Engineer: How does an antibody grip a site that mixes acidic side chains with small, flat patches of strand? The target is a DUF124 domain-containing protein from Penicillium.

Target sequence: MPQGTGTLTSDKGRVLGQFEVEGAQYIFVGNLTGFGQSFSIPNADVTYDAADQLHKESEGFEELPMEKDQIELRLKNGVAITGGFDMPFSDSEVKKGTIVGGGGKWLKL

Starting Fv: VH: QVQLQQPGAELVQPGTSVRLSCKASGYTFTLYWMHWVKQRPGQGLEWIGEIRSYNGSTNYNEKFKTKATLTVDKSSSTAYMQLSSLTSEDSAVYYCTRFNHYYRGFDYWGQGTLVTVSA VL: DIQMTQSPASLSASVGETVTITCRASGNTNGLVAWYQQKQGKSPQLLVYNANNLIDGVPSRFSGSESGTQYSLKINSLQPEDFGSYYCQHKYLLTATFGSGTKLELK

Predicted complex (target, then binder):
């Protein structure tokens, strides 16, 4: 399965990622629902079947449980962004049963 | 408590296949990737490949692409590795291990299955 | 793919000594190197992540460091429970790669 690498941040649910994919730069712009705290993923991976899945049309995330130390954002077209937070959350910051959703789109630079 | 349970040993004949199991518990199986590692007696660790539990997607070390086949059964939280066309070079301990994206490393390991290939 | 060249292959030391184990990466790992301890007859255990961060519960006598493409695991004041094998590891894109290992034995 092909993979790209980069960074992802959320500023109160406003998601911004920058990835190198097959020698080109891609920007991911989206939103996260269900979890409103900011975070940074300094070493994020994007996985896909074909690079044309990283497209400018909006894609929704699958709704998934929130973890304290890492996240996987699964776009419904099969693209996934995964990584660990630079500062893991405590149990009080990520309540049991917290479900994240949202979506986003890609811009190839 | 995260646990990865593997059978302790398998005795198999050359030229046959074996399927090794790794039953996960204590975490949400579909949120993590499972990896497999080979260790020959007295030797180091060799990475075999990975499988994403939620969709079955795999990546293999090129050395093992024709030797190993990774699968998952989500309903039983179990990962499998099939080893084909067994030879004496396949005699080893095989670990399943969970990848943690925060550590970017393998945070929990099974106890390993000792595969012995002999006539 | 990135190869991890680990040295020494074996090392004899006494309790109380300080030892250093090294791995050299064949390319840029961006500091994404982990260290594992494997005691005789047991599974590996993660000790260090991202080159220099200790897993919770790992004694402070362990430390990891990075200089260019070289990564080191240092064990100050060896204890009896520290003997065993040590492996570095890197995971990037399509592969994970382990170093060849260092067997640390009681002198």
């Amino acid at each position: 399965m092909p993979q790209g690498t980069g960074t992802l941040t959320s500023d109160k649910g406003r998601v911004l990622g920058q990835f190198e994919v097959e020698g080109a730069q891609y920007i991911f712009v989206g939103n996260l629902t269900g979890f409103g705290q900011s975070f940074s993923i300094p070493n994020a991976d994007v996985t896909y079947d074909a690079a044309d899945q990283l497209h400018k049309e909006s894609e929704g995330f699958e709704e998934l449980p929130m973890e304290k130390d890492q996240i996987e954002l699964r776009l419904k077209n099969g693209v996934a962004i995964t990584g660990g937070f630079d500062m893991p959350f405590s149990d009080s910051e990520v309540k049991k049963g917290t479900i994240v959703g949202g979506g986003g789109k890609w811009l190839k630079l | 408590q995260v646990q990865l349970q593997q059978p302790g040993a398998e005795l198999v004949q050359p030229g046959t296949s074996v399927r090794l199991s790794c039953k996960a518990s204590g975490y949400t199986f579909t949120l993590y990737w499972m990896h497999w590692v080979k260790q020959r007696p007295g030797q180091g660790l060799e990475w075999i490949g990975e499988i994403r539990s939620y969709n079955g997607s795999t990546n293999y070390n090129e050395k093992f692409k024709t030797k190993a086949t990774l699968t998952v059964d989500k309903s039983s939280s179990t990962a499998y590795m099939q080893l084909s066309s067994l030879t004496s070079e396949d005699s080893a301990v095989y670990y399943c291990t969970r990848f943690n994206h925060y550590y970017r490393g393998f945070d929990y390991w099974g106890q390993g299955t000792l595969v012995t290939v002999s006539a | 793919d990135i190869q991890m060249t680990q040295s020494p292959a074996s090392l004899s030391a006494s309790v109380g000594e300080t030892v250093t184990i090294t791995c050299r990466a064949s390319g840029n790992t961006n500091g994404l190197v982990a260290w594992y301890q494997q005691k005789q007859g047991k599974s590996p255990q993660l000790l260090v992540y991202n080159a220099n961060n200790l897993i919770d519960g790992v004694p402070s006598r362990f430390s990891g460091s990075e200089s260019g493409t070289q990564y080191s695991l240092k064990i100050n004041s060896l204890q009896p429970e520290d003997f065993g094998s040590y492996y570095c590891q890197h995971k990037y894109l399509l592969t994970a790669t382990f170093g060849s290992g260092t067997k640390l034995e009681l002198k």

Analyst: It has to satisfy charged groups while fitting closely against the strands. Every structure and outcome here is computed, and none is measured. Numbering is sequential along each chain.

Engineer: What comes of Y to D at position 54 of VH, with L to Y at position 94 of VL?

Analyst: It underperforms the start badly in silico. VH Y54, in CDR-H2, originally rests against target R74, while VL L94, in CDR-L3, only grazes target M1 and Q3. Aspartate could pair with arginine but gives up the ring's broad surface. No reliable pose emerges to test that explanation.

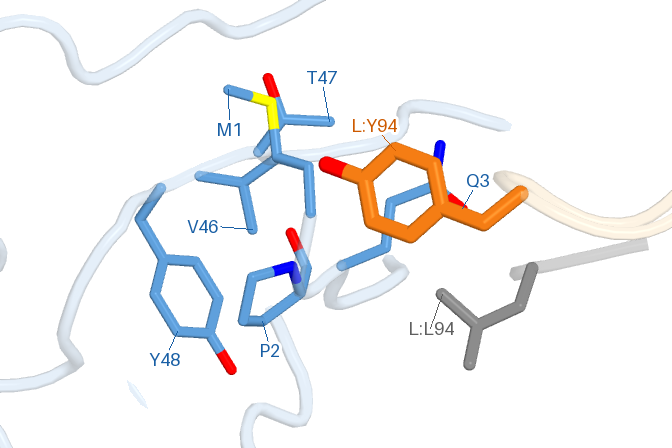
VL L to Y at position 94, laid onto the earlier pose near target M1 and Q3, with the old side chain gray, the new one orange and the target blue. In every panel, a dashed line is a polar contact in that particular model; the text counts only contacts that most of the models share.

Engineer: And in VH, Y to R at position 54 with H to K at position 101?

Analyst: That variant ranks far lower. VH H101, in CDR-H3, lies against target Q70, T82 and G83, and its backbone hydrogen-bonds to Q70. The new contacts are uncertain, but lysine may cover that patch poorly, and arginine at 54 could repel target R74.

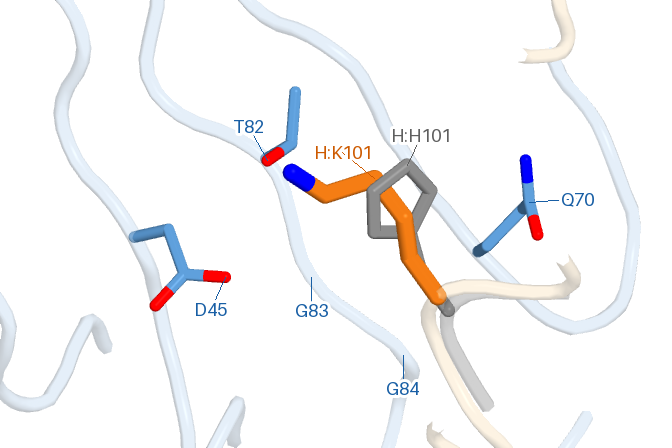
VH H to K at position 101, laid onto the earlier pose near target Q70, T82 and G83.

Engineer: What about VH L to F at position 31 and H to L at position 101?

Analyst: The ranking drops steeply, with no dependable pose. VH L31, in CDR-H1, normally touches target E67. Phenylalanine might crowd it, or branched leucine at 101 might fit the strands less well than a flat ring.

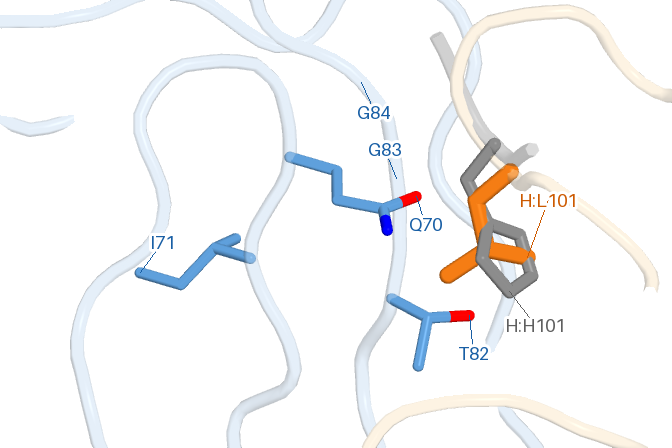
VH H to L at position 101, beside target Q70, T82 and G83.

Engineer: Suppose VH takes L to E at position 31 and Y to L at position 102?

Analyst: It ranks far below the start, and its placement is unresolved. Glutamate at 31 would face a like charge in target E67. VH Y102, in CDR-H3, contacts target D69, G84 and P88, and leucine lacks its reach and polar tip.

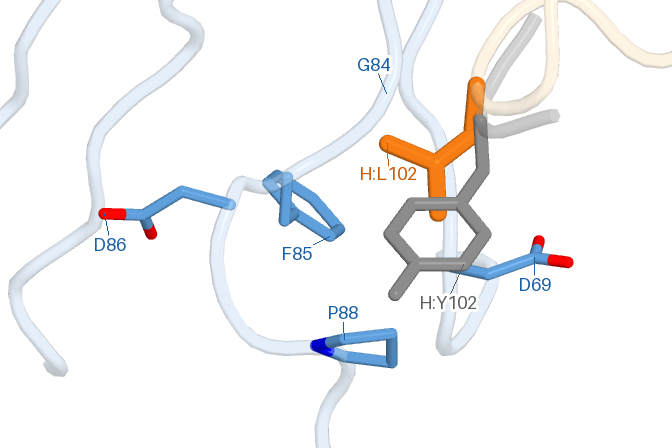
VH Y to L at position 102, laid onto the earlier pose near target D69, G84 and P88.

Engineer: How about Y to I at position 102 of VH, with Y to R at position 92 of VL?

Analyst: This underperforms heavily in silico. VL Y92, in CDR-L3, only brushes target T5 at the start. Without a trustworthy pose, I can only suggest that isoleucine at VH 102 is too short and nonpolar for the target's loop.

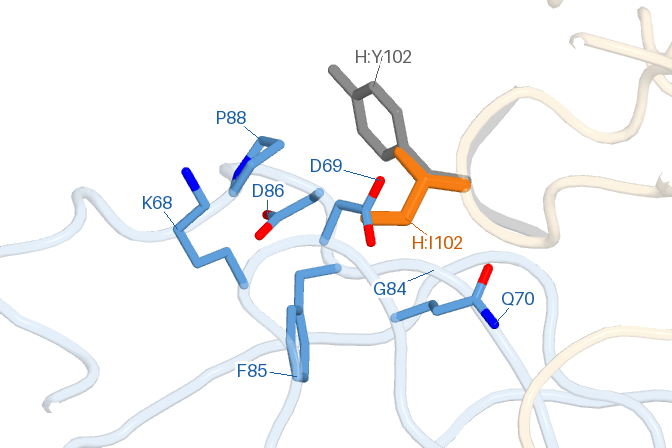
VH Y to I at position 102, laid onto the earlier pose near target D69, G84 and P88.

Engineer: What follows from VH T to W at position 30 and R to L at position 52?

Analyst: A much lower rank. VH R52, in CDR-H2, touches target M1 and forms a salt bridge with E72, which leucine cannot make. VH T30, in CDR-H1, bonds to target R74 through its backbone, which bulky tryptophan might displace. The variant has no credible pose.

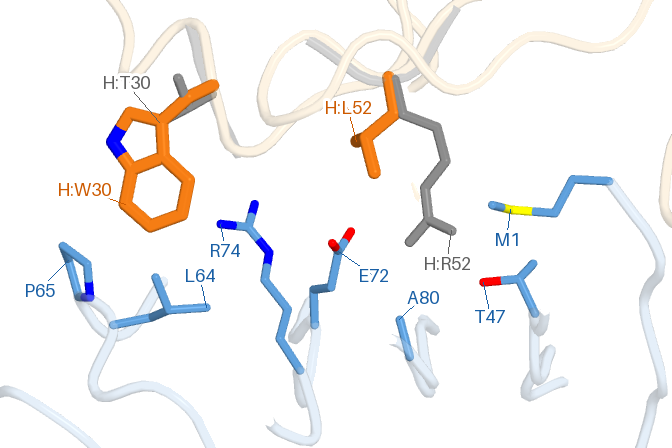
VH R to L at position 52 and T to W at position 30, laid onto the earlier pose near target E72 and R74.

Engineer: And VH L to F at position 31, with Y to F at position 102?

Analyst: The pair ranks far lower, without a settled pose. VH 102 loses only its hydroxyl, so polarity may matter near target D69. Equally, the larger residue at VH 31 could be responsible.

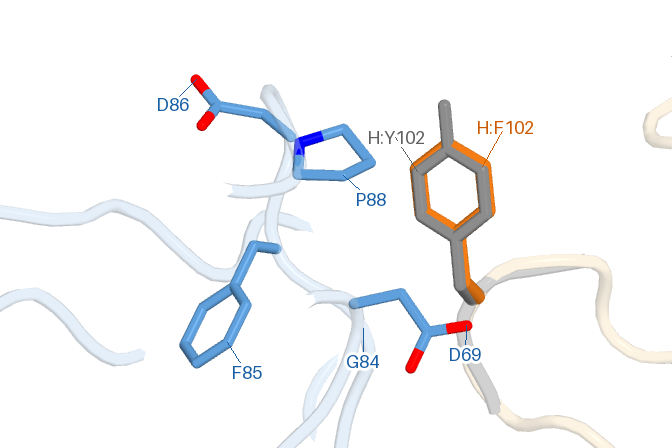
VH Y to F at position 102, beside target D69, G84 and P88.

Engineer: What about H to F at position 101 of VH, with L to Y at position 93 of VL?

Analyst: This outperforms the start in silico and becomes the running best. VH F101 keeps histidine's backbone bond and its packing against target Q70, T82 and G83. A larger, less polar ring may cover that patch better. In CDR-L3, VL L93 touches target Q3 and T5, whereas tyrosine retains only T5. The contacts alone don't explain the gain, and both replacements carry forward.

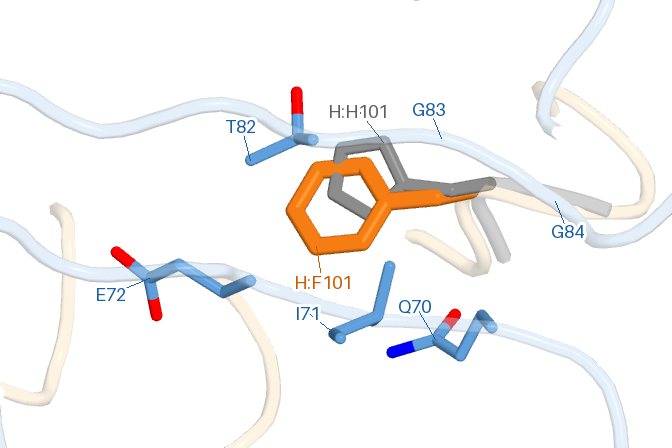
VH H to F at position 101, beside target Q70, T82 and G83.

Engineer: On that background, what of VH Y to R at position 32 and Y to R at position 102?

Analyst: The variant ranks higher, so both arginines join the running best. In CDR-H1, VH 32 turns a hydrogen bond with target E67 into a salt bridge and still leans on Q70. VH 102 leaves target D69 and P88 to rest on G84 and hydrogen-bond to the F85 backbone. Long, positive hydrogen-bond donors plausibly suit this acidic region, though neither is tested alone.

Nearby, VH W33 gains contact with target T82, and VH F101 with E72. The backbone bond from VH L31 to target Q70 disappears, as do contacts of VH Y54 with E62 and VL L94 with Q3.

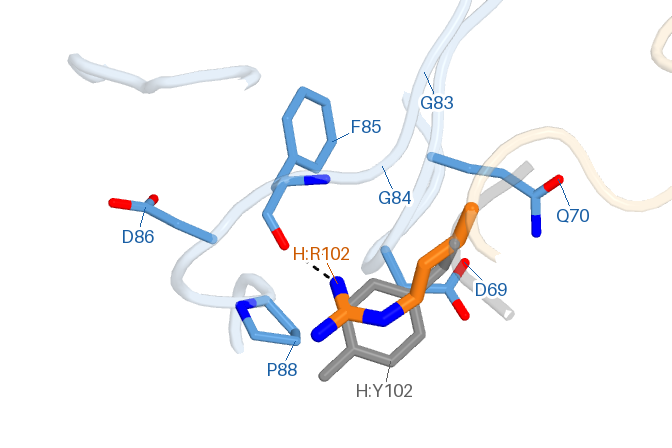
VH Y to R at position 102, beside target D69, G84 and F85.

Engineer: What happens with VH R to H at position 32 and Y to N at position 54?

Analyst: It falls far below the running best, and no firm pose emerges. Shorter, mostly neutral histidine probably forfeits the salt bridge to target E67. Asparagine would cover less of target E72 and R74, where VH Y54 now lies.

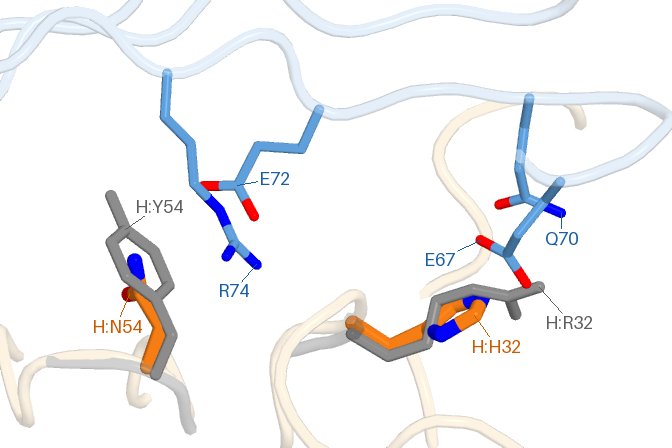
VH Y to N at position 54 and R to H at position 32, laid onto the earlier pose near target E67, E72 and R74.

Engineer: And VH R to L at position 52, with N to H at position 100?

Analyst: In silico it underperforms by a wide margin. In the running best, VH R52 hydrogen-bonds to target T47, while VH N100, in CDR-H3, scarcely meets Q70. The new arrangement is unclear, but leucine again removes a polar link.

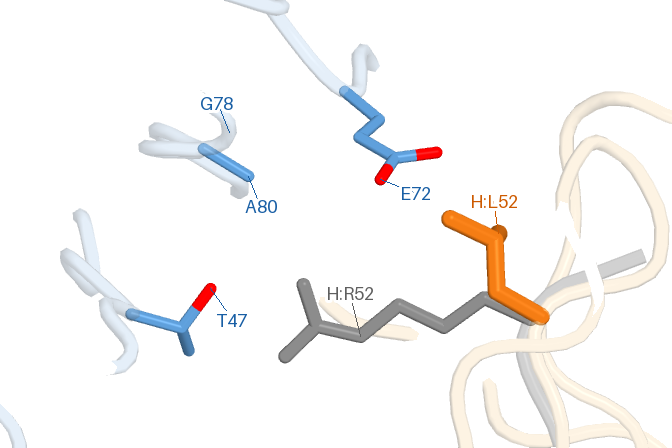
VH R to L at position 52, laid onto the earlier pose near target T47 and E72.

Engineer: How does L to K at position 31 of VH fare, with Y to I at position 93 of VL?

Analyst: It ranks much lower, although lysine looks complementary to target E67. VL Y93 now rests on target Q3, and isoleucine may not replace that contact. With no convincing pose, the cause stays open.

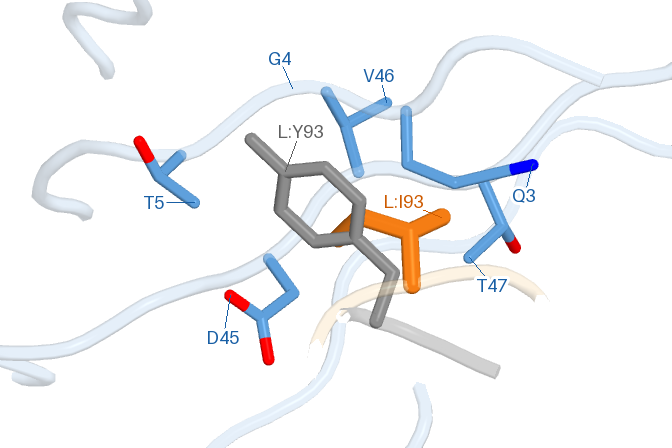
VL Y to I at position 93, laid onto the earlier pose near target Q3 and T5.

Engineer: What about F to E at position 101 of VH, and N to K at position 50 of VL?

Analyst: The rank is far lower. In CDR-L2, VL 50 goes from grazing target N43 to hydrogen-bonding with it. VH L31 adds contacts with target L64 and P65, and VH R32 a salt bridge to D69. However, VH E101, while keeping its backbone bond, loses target E72 and puts negative charge near D45. VH W33 also loses its hold on target E72 and T82. Repulsion and those losses probably outweigh the additions.

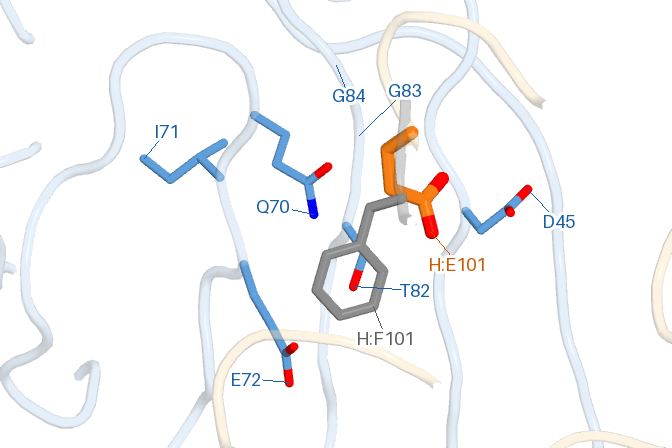
VH F to E at position 101, beside target D45, Q70 and E72.

Engineer: And VH L to V at position 31, with Y to S at position 54?

Analyst: That underperforms sharply in silico and cannot be placed reliably. Both side chains shrink, which may leave gaps against target E67, E72 and R74.

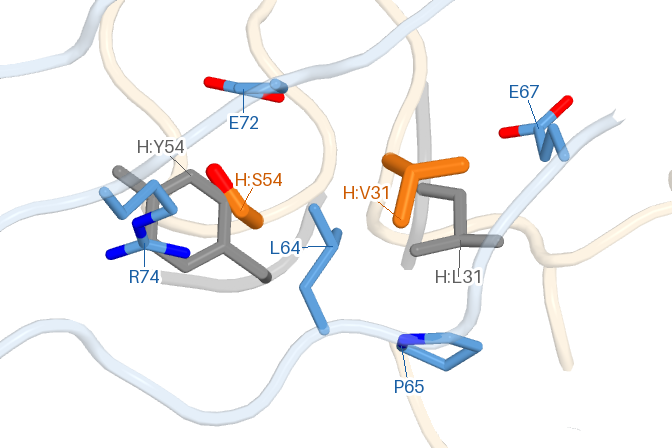
VH L to V at position 31 and Y to S at position 54, laid onto the earlier pose near target E67, E72 and R74.

Engineer: What of VH T to V at position 30 and F to H at position 101?

Analyst: It ranks far beneath the running best. VH V30 preserves the backbone bond to target R74. VH H101 keeps target Q70, T82 and G83 but loses E72. New contacts of VH L31 with target L64 and P65, and of VH R102 with P88, do not compensate. This fits a preference for phenylalanine, though valine may contribute to the drop.

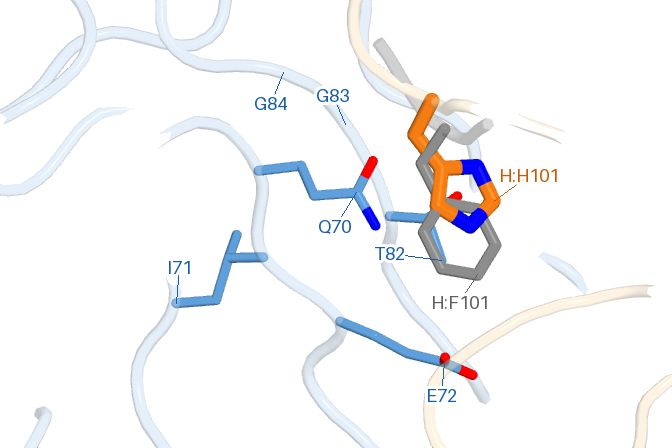
VH F to H at position 101, beside target Q70, E72 and T82.

Engineer: Which design is best overall?

Analyst: The one with VH R32, F101 and R102 and VL Y93. It ranks far higher than the start, with a confidently predicted interface.

Final Fv: VH: QVQLQQPGAELVQPGTSVRLSCKASGYTFTLRWMHWVKQRPGQGLEWIGEIRSYNGSTNYNEKFKTKATLTVDKSSSTAYMQLSSLTSEDSAVYYCTRFNFRYRGFDYWGQGTLVTVSA VL: DIQMTQSPASLSASVGETVTITCRASGNTNGLVAWYQQKQGKSPQLLVYNANNLIDGVPSRFSGSESGTQYSLKINSLQPEDFGSYYCQHKYYLTATFGSGTKLELK

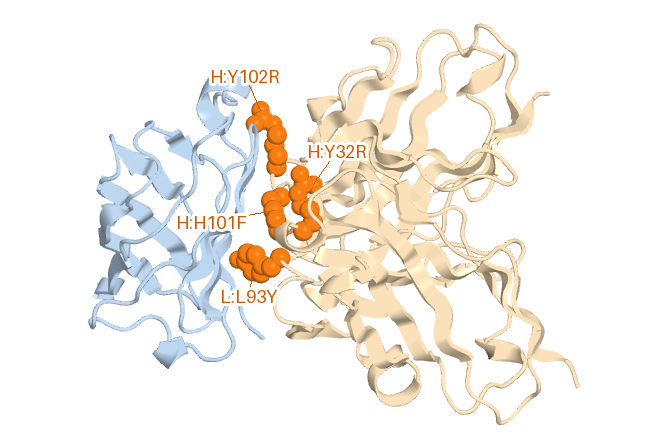
The final complex, with the target pale blue, the binder pale orange and side chains that differ from the start as orange spheres.

Engineer: So what does this target want from a binder?

Analyst: The predictions favor an aromatic center with polar anchors around it, mostly from VH. F101 covers target Q70, E72, T82 and G83, W33 hydrogen-bonds to E72, and Y54 lies across E72 and R74. VH arginines at 32 and 104 pair with target E67 and D45, while those at 52 and 102 bond to T47 and the F85 backbone. VL Y93 rests on target Q3.

They also favor keeping VH L31 and Y54, and avoiding acid at VH 101 or purely nonpolar side chains at VH 52 and 102. Positive charge alone is not enough, since variants with lysine at VH 31 or 101 rank far lower. Because every replacement comes in a pair, each single-position preference remains an inference.